# Mutating a minibinder against Pyrobaculum Hsp20

The target is the heat shock protein Hsp20 from Pyrobaculum.

Target sequence: MEEIKKMIEELSRSFQKMVEDLKKEYRLSEEGEEVKVEIDMPGLEPSDIALSVTKDGTGIRAEGSRGDRRYSKFIRLPVKIDPSTVSALYRNGVLIITAKKVKEEEIRIPVRG

Starting binder: DDIVTVTIDVLFFDFNGDVVRTLNVKAEVSEDDVVDYVQDFMADILRYARDNGYSPELTVTVD

Co-folded model of the target and the binder:
């Protein structure tokens, strides 16, 4: 029992380190009206990468594989982006995604008189 | 083999630090299997968190 509890404590510390590493698998920044996401995906060609944005503009999914290399990442964005403004560049093993933020808009409702 | 109770509580946080999901698991497991059980569970949680963009926080208790 004591030995098992010690091993569980070691696993918990290792888990926490893996969680911290998970947070570092991509970089997200906001620069004015733009959002930039950088994802480390070495060893691929651009044609190996599937990139999509959720219809509501709140998430990015990046997937890719070649041989034994496999990447799958879903990134929740801190703001809504306009999917039509998304651009992506894969260079030096890094997928670089940029998009414009969407300001929250109000829909005008006609008032009949 | 002796049977122990493993309790695992998980919180999933979004980018803003809000809890968006929780899991509570209680299992009776042979002492010989406890470490493998927990390790496999942790691997599944990390995969789920990565696939959904969550940050997990996990607590294990063994009785």
């Amino acid at each position: 029992m004591e030995e098992i509890k010690k091993m569980i404590e070691e696993l918990s510390r290792s888990f926490q380190k893996m969680v911290e590493d998970l947070k570092k698998e991509y970089r997200l920044s906001e620069e004015g009206e733009e959002v930039k996401v950088e994802i480390d995906m070495p060893g691929l060609e651009p044609s190996d990468i599937a990139l999509s944005v959720t219809k509501d503009g709140t998430g990015i999914r990046a997937e890719g594989s070649r041989g034994d290399r496999r990447y799958s990442k879903f990134i929740r964005l801190p703001v809504k982006i306009d999917p039509s403004t998304v651009s992506a560049l894969y260079r030096n093993g890094v997928l670089i995604i940029t998009a414009k933020k969407v300001k929250e808009e109000e829909i005008r409702i006609p008032v009949r008189g | 083999d002796d049977i122990v109770t493993v309790t695992i509580d998980v919180l999933f946080f979004d980018f803003n630090g809000d809890v968006v999901r929780t899991l509570n698991v209680k299992a009776e497991v042979s002492e010989d299997d406890v470490v493998d059980y927990v390790q496999d569970f942790m691997a599944d949680i990390l995969r789920y968190a990565r696939d959904n963009g969550y940050s997990p926080e996990l607590t294990v208790t063994v009785d």

All structures and outcomes here come from computation, with no affinities measured.

## V4A

Shortening the binder's first-strand V4 to alanine leaves predicted binding about the same. Valine rests against target M1, while alanine only grazes it, so this contact seems to contribute little. The starting design stays.

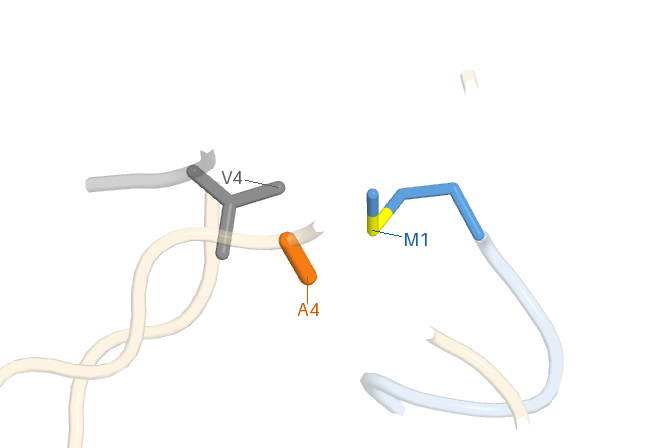
V4A beside target M1, with the old side chain in gray, the new one in orange and target residues in blue. Dashes in these pictures mark polar contacts in a single prediction; the text follows the consensus of the predictions, so the two can differ.

## Y54E and S55D

This double mutant is also about level with the start in predicted binding. Binder loop residue Y54 lies against target R76 and hydrogen-bonds to it, whereas E54 forms a salt bridge there. On the following strand, D55 adds a salt bridge to target K23, which serine only brushed. Lost aromatic packing and a new approach of binder R21 to the similarly charged target R76 may offset these gains. Neither mutation is kept.

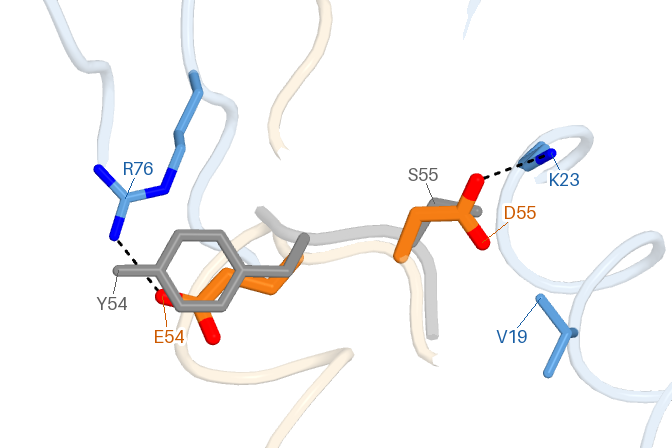
Y54E and S55D with target V19, K23 and R76.

## N52Y

With N52Y in the binder's helix, predicted binding hardly changes. The backbone hydrogen bond at this position switches from target R76 to R61. Binder Y54 lets go of R76, and binder F15 trades target P78 for T54 and F74. The rearrangement brings no net benefit, so N52 stays.

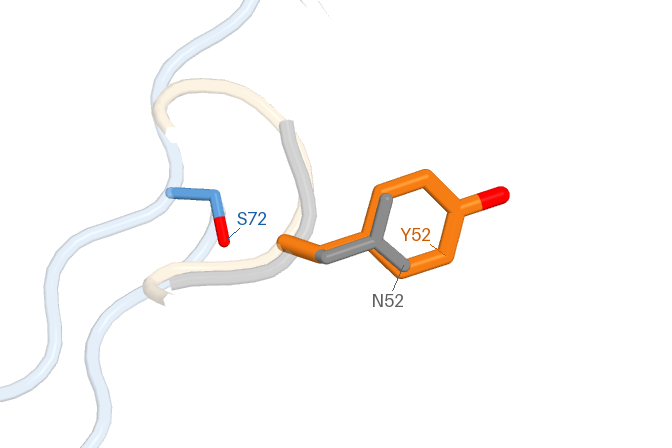
N52Y near target S72, with the old binder overlaid on the new pose.

## L46I

Predicted binding is stronger with L46I. This residue on the binder's helix faces a hydrophobic patch of the target helix, formed by F15, M18 and V19. Isoleucine keeps those contacts and also reaches L22. One turn along, binder R50 gains packing against target S72 and K73, plus a backbone-to-backbone hydrogen bond with F74.

Isoleucine branches closer to the backbone than leucine, and that shape may seat the helix better against the target's strand. This becomes the best design so far.

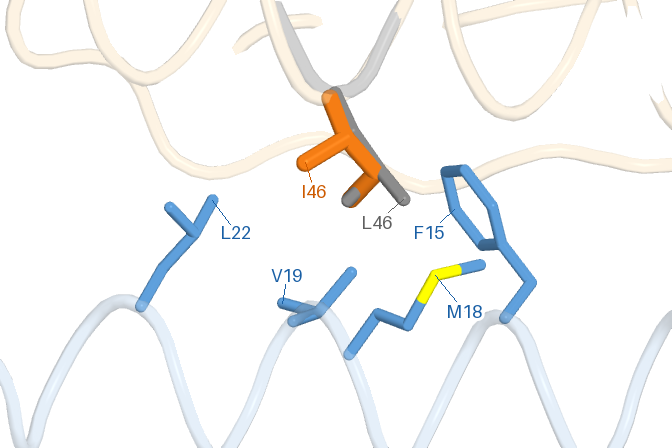
L46I against target F15, M18, V19 and L22.

## V10I, F15Y and M42Q

Together, these mutations make predicted binding stronger again. In the binder's helix, Q42 retains methionine's packing on target L11 and F15, touches M18, and hydrogen-bonds to the L11 backbone. In a binder loop, Y15 keeps phenylalanine's contact with target P78, adds L77, and hydrogen-bonds to the P78 backbone. First-strand position 10 has no lasting target contact with either side chain. Elsewhere, binder V62 picks up target I4, while I46 loses L22.

Adding polar groups without giving up packing is a plausible explanation, though no single mutation can take the credit. All three carry forward.

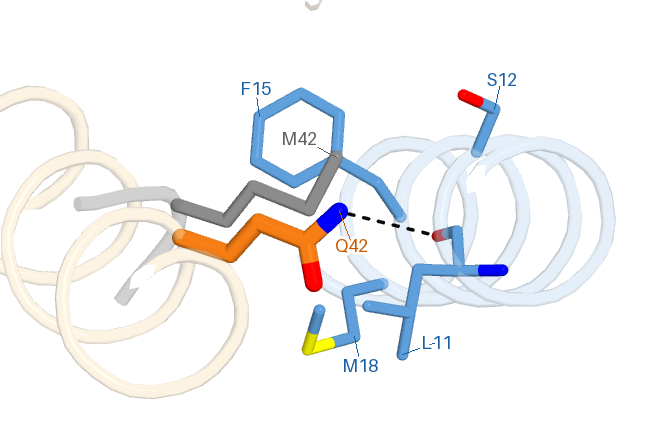
M42Q with target L11, S12, F15 and M18.

## V34Q and P56V

Predicted binding is far weaker for this mutant, and the complex cannot be modelled reliably. In the best design so far, the binder's helical V34 touches target I4, and P56, in its third strand, sits on target F15 and V19. Glutamine adds polarity at a hydrophobic contact, while valine removes proline's backbone constraint. Either could be responsible, and both are dropped.

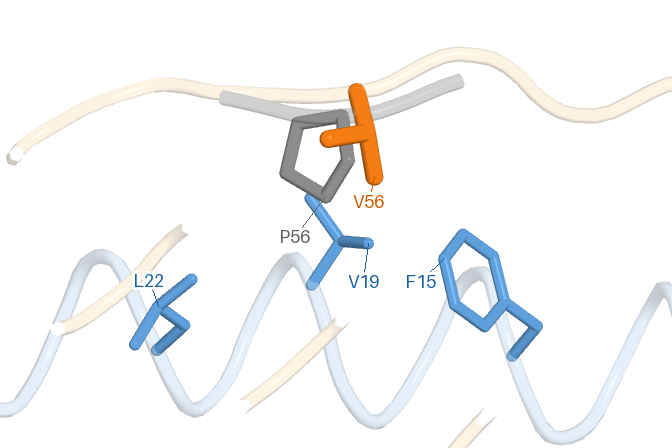
P56V near target F15, V19 and L22, with the mutant overlaid on the earlier design's pose.

## R50Y and D51I

Changing these neighbors in the binder's helix makes predicted binding much weaker, with no dependable placement on the target. R50 had formed a salt bridge with target E25, packed against L22, E25, S72 and K73, and paired its backbone with F74. D51 had hydrogen-bonded to target S72 and, through its backbone, to R61. Tyrosine cannot supply the salt bridge, nor isoleucine a side-chain hydrogen bond, which may explain the loss. The pair is discarded.

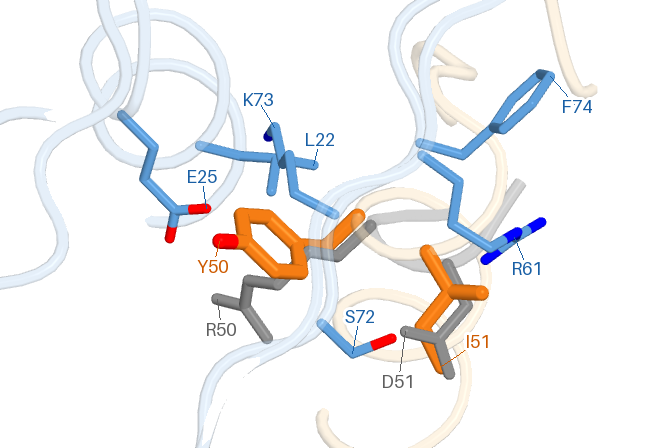
R50Y and D51I overlaid on the earlier design's pose, near target L22, E25, R61, S72, K73 and F74.

## I45V, I46M and L58I

This triple mutant has far weaker predicted binding and is set aside. The binder's helical V45 and third-strand I58 still touch target F15, and M46 still covers F15, M18 and V19, so the mutated residues' own contacts don't explain it.

The losses appear further along the helix. Binder R50 gives up its packing on target S72 and its backbone bond with F74, and D51 loses its hydrogen bond to S72. Even conservative hydrophobic swaps may shift a helix enough to disturb nearby polar contacts.

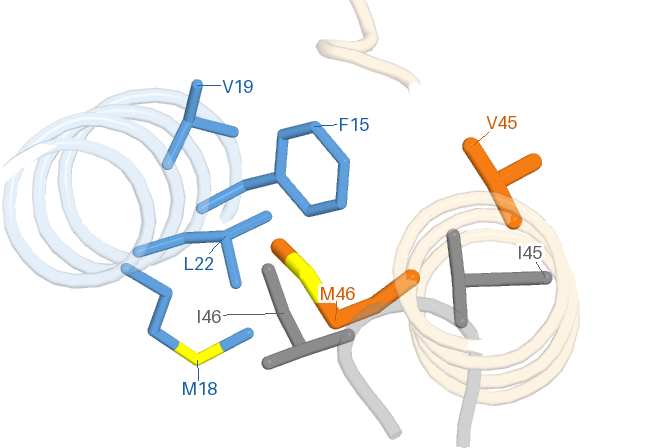
I46M and I45V with target F15, M18, V19 and L22.

## V34M and R50H

The pair V34M and R50H leaves predicted binding much weaker. Binder M34 extends valine's contact with target I4 to include M7. H50 still touches target L22 and K73 and hydrogen-bonds to the S72 backbone, but the E25 salt bridge and F74 backbone pairing disappear. Binder D51 also loses its bonds to target R61 and S72. Histidine, shorter and mostly uncharged, is the likelier culprit, although it is not tested alone. Neither mutation stays.

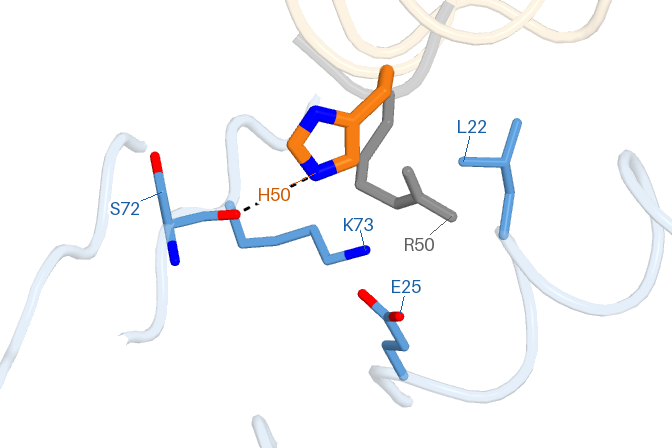
R50H with target L22, E25, S72 and K73.

## I45T

Threonine at binder position 45 makes no real difference to predicted binding. Like isoleucine, it is beta-branched and touches target F15, so a large hydrophobic side chain seems unnecessary here. Binder R50 also moves away from the positive charge of target K73, without evident benefit. The best design so far keeps I45.

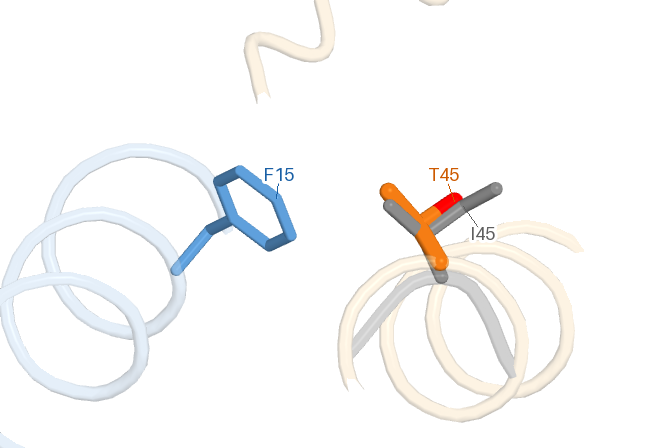
I45T beside target F15.

## D1M and D51E

Predicted binding comes out stronger with D1M and D51E. The binder's N-terminal residue has no persistent target contact before or after. E51 preserves the backbone hydrogen bond to target R61 but loses aspartate's bond to S72, so the contacts do not account for the gain. Glutamate generally suits a helix better than aspartate, which might help, but the two mutations are not separated. Both join the best design so far.

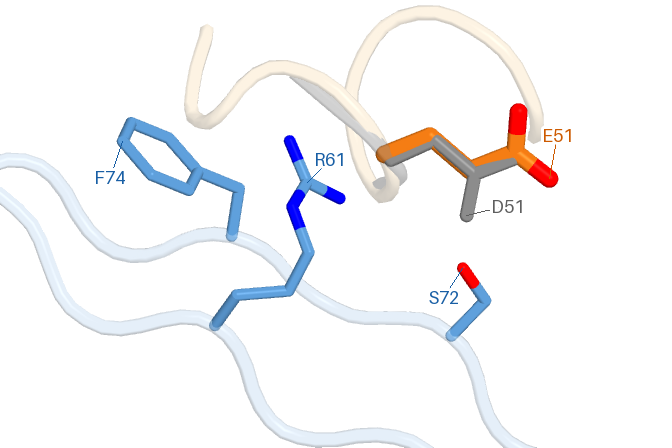
D51E with target R61, S72 and F74.

## N16K and R50Q

Here predicted binding is far weaker. Binder loop residue 16 goes from no stable contact to skimming target E30. Q50 retains only the packing on target L22, losing the E25 salt bridge, the K73 contact and the F74 backbone bond. Binder E51 also releases target R61.

Binder Y15 gains contacts with target L28 and E30, but these apparently cannot compensate. Neutral glutamine looks like a poor substitute for arginine, though N16K may contribute. Both are rejected.

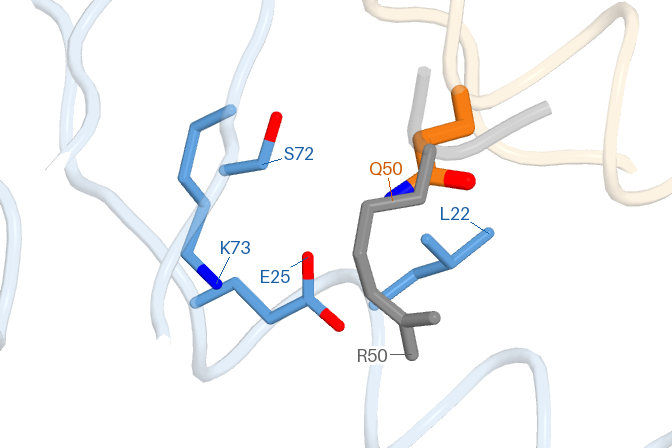
R50Q with target L22, E25, S72 and K73.

## Q42E, I45L and Y54K

Much weaker predicted binding follows from these three mutations. Binder E42 still packs against target L11 and F15 but loses the hydrogen bond to the L11 backbone. Unlike glutamine's amide, a carboxylate cannot donate to a carbonyl, and its charge is costly in hydrophobic surroundings. L45 keeps the contact with target F15. K54 abandons target R76, possibly repelled by it, and only grazes L22. The changes at 42 and 54 are both plausible causes, and none of the three is retained.

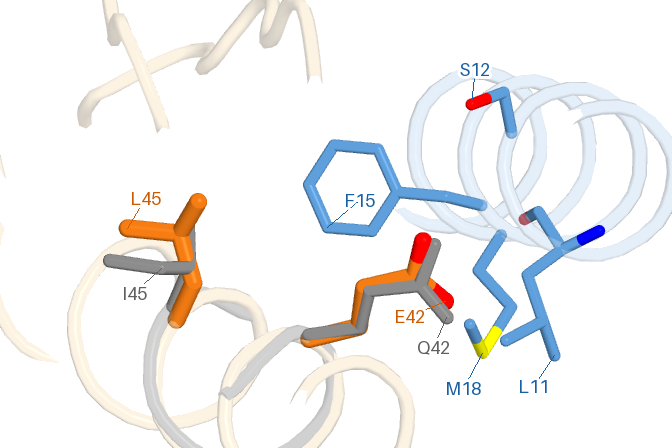
Q42E and I45L near target L11, S12, F15 and M18, with the old binder overlaid on the new pose.

## E31F and Y54K

For this mutant, predicted binding is weaker. F31, in the binder's helix, touches target I4 just as glutamate did. K54 again leaves target R76, this time forming a salt bridge with E30. Binder D14 gains contacts with target S29 and E30, while Y15 moves from P78 to K23. Lysine seems to favor a different, less productive arrangement, though E31F's share is unknown. The best design so far stands.

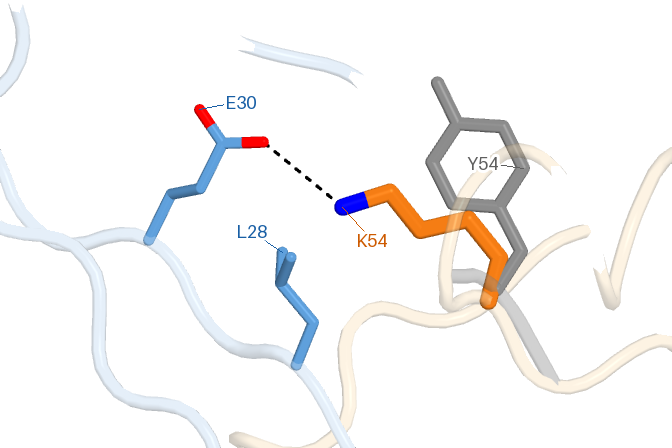
Y54K near target L28 and E30, with the old binder overlaid on the new pose.

## G53T

G53T alone makes predicted binding far weaker. In the loop after the binder's helix, glycine makes a backbone-to-backbone hydrogen bond with target F74. Threonine packs against target Y26, I75 and R76 and hydrogen-bonds to the backbones of F74 and R76. However, binder R50 loses its own F74 backbone bond and its packing on K73, and V35 loses target L11.

Glycine probably permits a tight turn and close approach that a branched side chain cannot, whatever local contacts it adds. G53 stays.

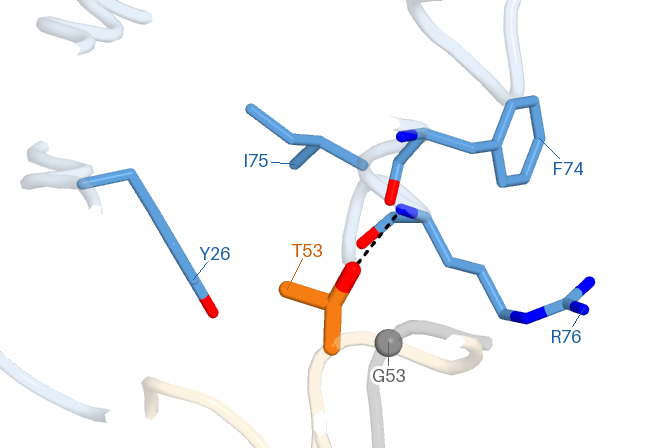
G53T with target Y26, F74, I75 and R76.

## R50T and N52E

Combining R50T with N52E gives much weaker predicted binding. Binder E52 keeps its backbone bond to target R76 and adds a salt bridge to it. The short T50, however, only brushes target L22, S72 and F74, and the E25 salt bridge and F74 backbone bond are gone. Binder E51 loses target R61 too. The new ion pair apparently cannot replace the network around arginine, and the mutant is dropped.

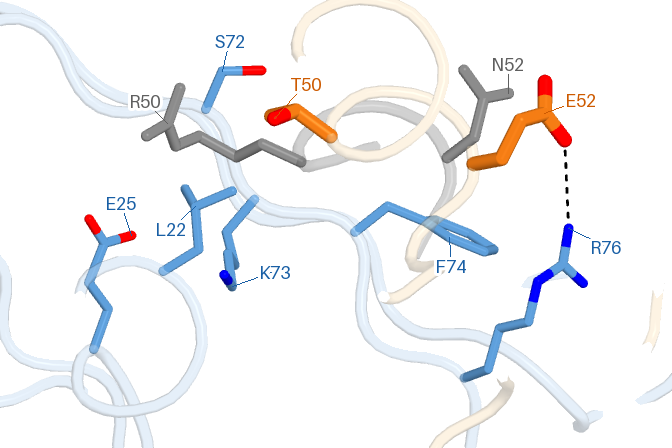
R50T and N52E with target L22, E25, S72, K73, F74 and R76.

## Q42F and E51D

Predicted binding is far weaker with Q42F and E51D. Binder F42 touches target L11, S12 and F15 but cannot make glutamine's hydrogen bond to the L11 backbone. D51 keeps the bond to target R61 and restores the one to S72.

Methionine at 42 also lacked glutamine's bond and was tolerated, so the ring's rigid bulk may be the greater problem. Reversing the earlier D51E could cost something as well. Neither mutation is kept.

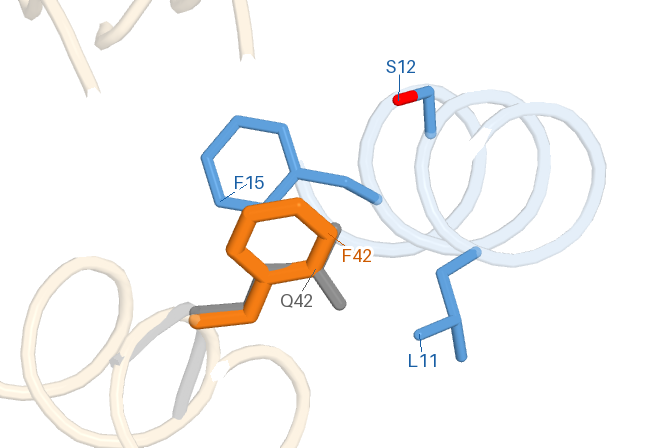
Q42F against target L11, S12 and F15.

## I46E, E51Q and Y54G

This mutant's predicted binding is much weaker, and no trustworthy complex emerges. Binder I46 had covered target F15, M18 and V19, so glutamate would put a charge against a hydrophobic patch. Glycine removes the side chain with which Y54 held target R76, while Q51 neutralizes a residue that bonded to target R61 through its backbone. I46E is the chemically likeliest cause, but it is not isolated. All three are discarded.

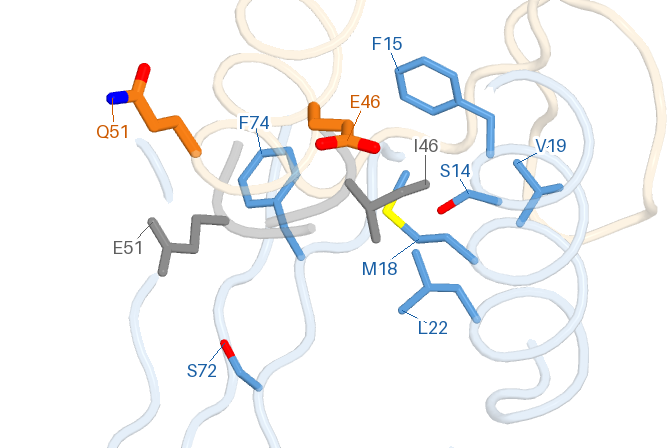
I46E and E51Q with target S14, F15, M18, V19, L22, S72 and F74.

## The best design and what the target favors

The best design overall carries D1M, V10I, F15Y, M42Q, L46I and D51E. Its modelled interface is confident, and its predicted binding is far stronger than the start's.

Final binder: MDIVTVTIDILFFDYNGDVVRTLNVKAEVSEDDVVDYVQDFQADIIRYARENGYSPELTVTVD

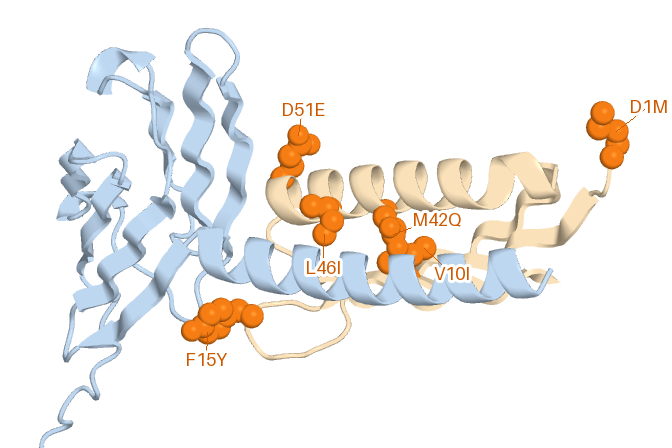
The final complex, with the target in pale blue, the binder in pale orange and mutated side chains as orange spheres.

The predictions favor a binder that covers the target helix's hydrophobic face, from I4 to L22. Binder V34, V35, V38, I45, I46, P56, L58 and V60 supply much of that surface. Isoleucine is preferred over leucine at 46, while 45 tolerates threonine. At 42, they favor a flexible, uncharged side chain, with glutamine both packing and bonding to the target's L11 backbone. Binder Y15 adds packing on target P78.

At the end of the binder's helix, the models favor a long, positive side chain at 50 to reach target E25, and glycine at 53, with both backbones bonding to target F74. Every mutant lacking R50 has far weaker predicted binding, although each carries a second mutation. Glutamate at 51 accompanies a predicted gain, and position 54 accepts tyrosine or, alongside D55, glutamate opposite target R76.

The predictions argue against replacing G53 with threonine and, less directly, against negative charge at 42 or 46, an aromatic ring at 42, lysine at 54, and changing V34 and P56 together. Added salt bridges or packing bring no predicted benefit in mutants that lose the backbone pairing between binder position 50 and target F74.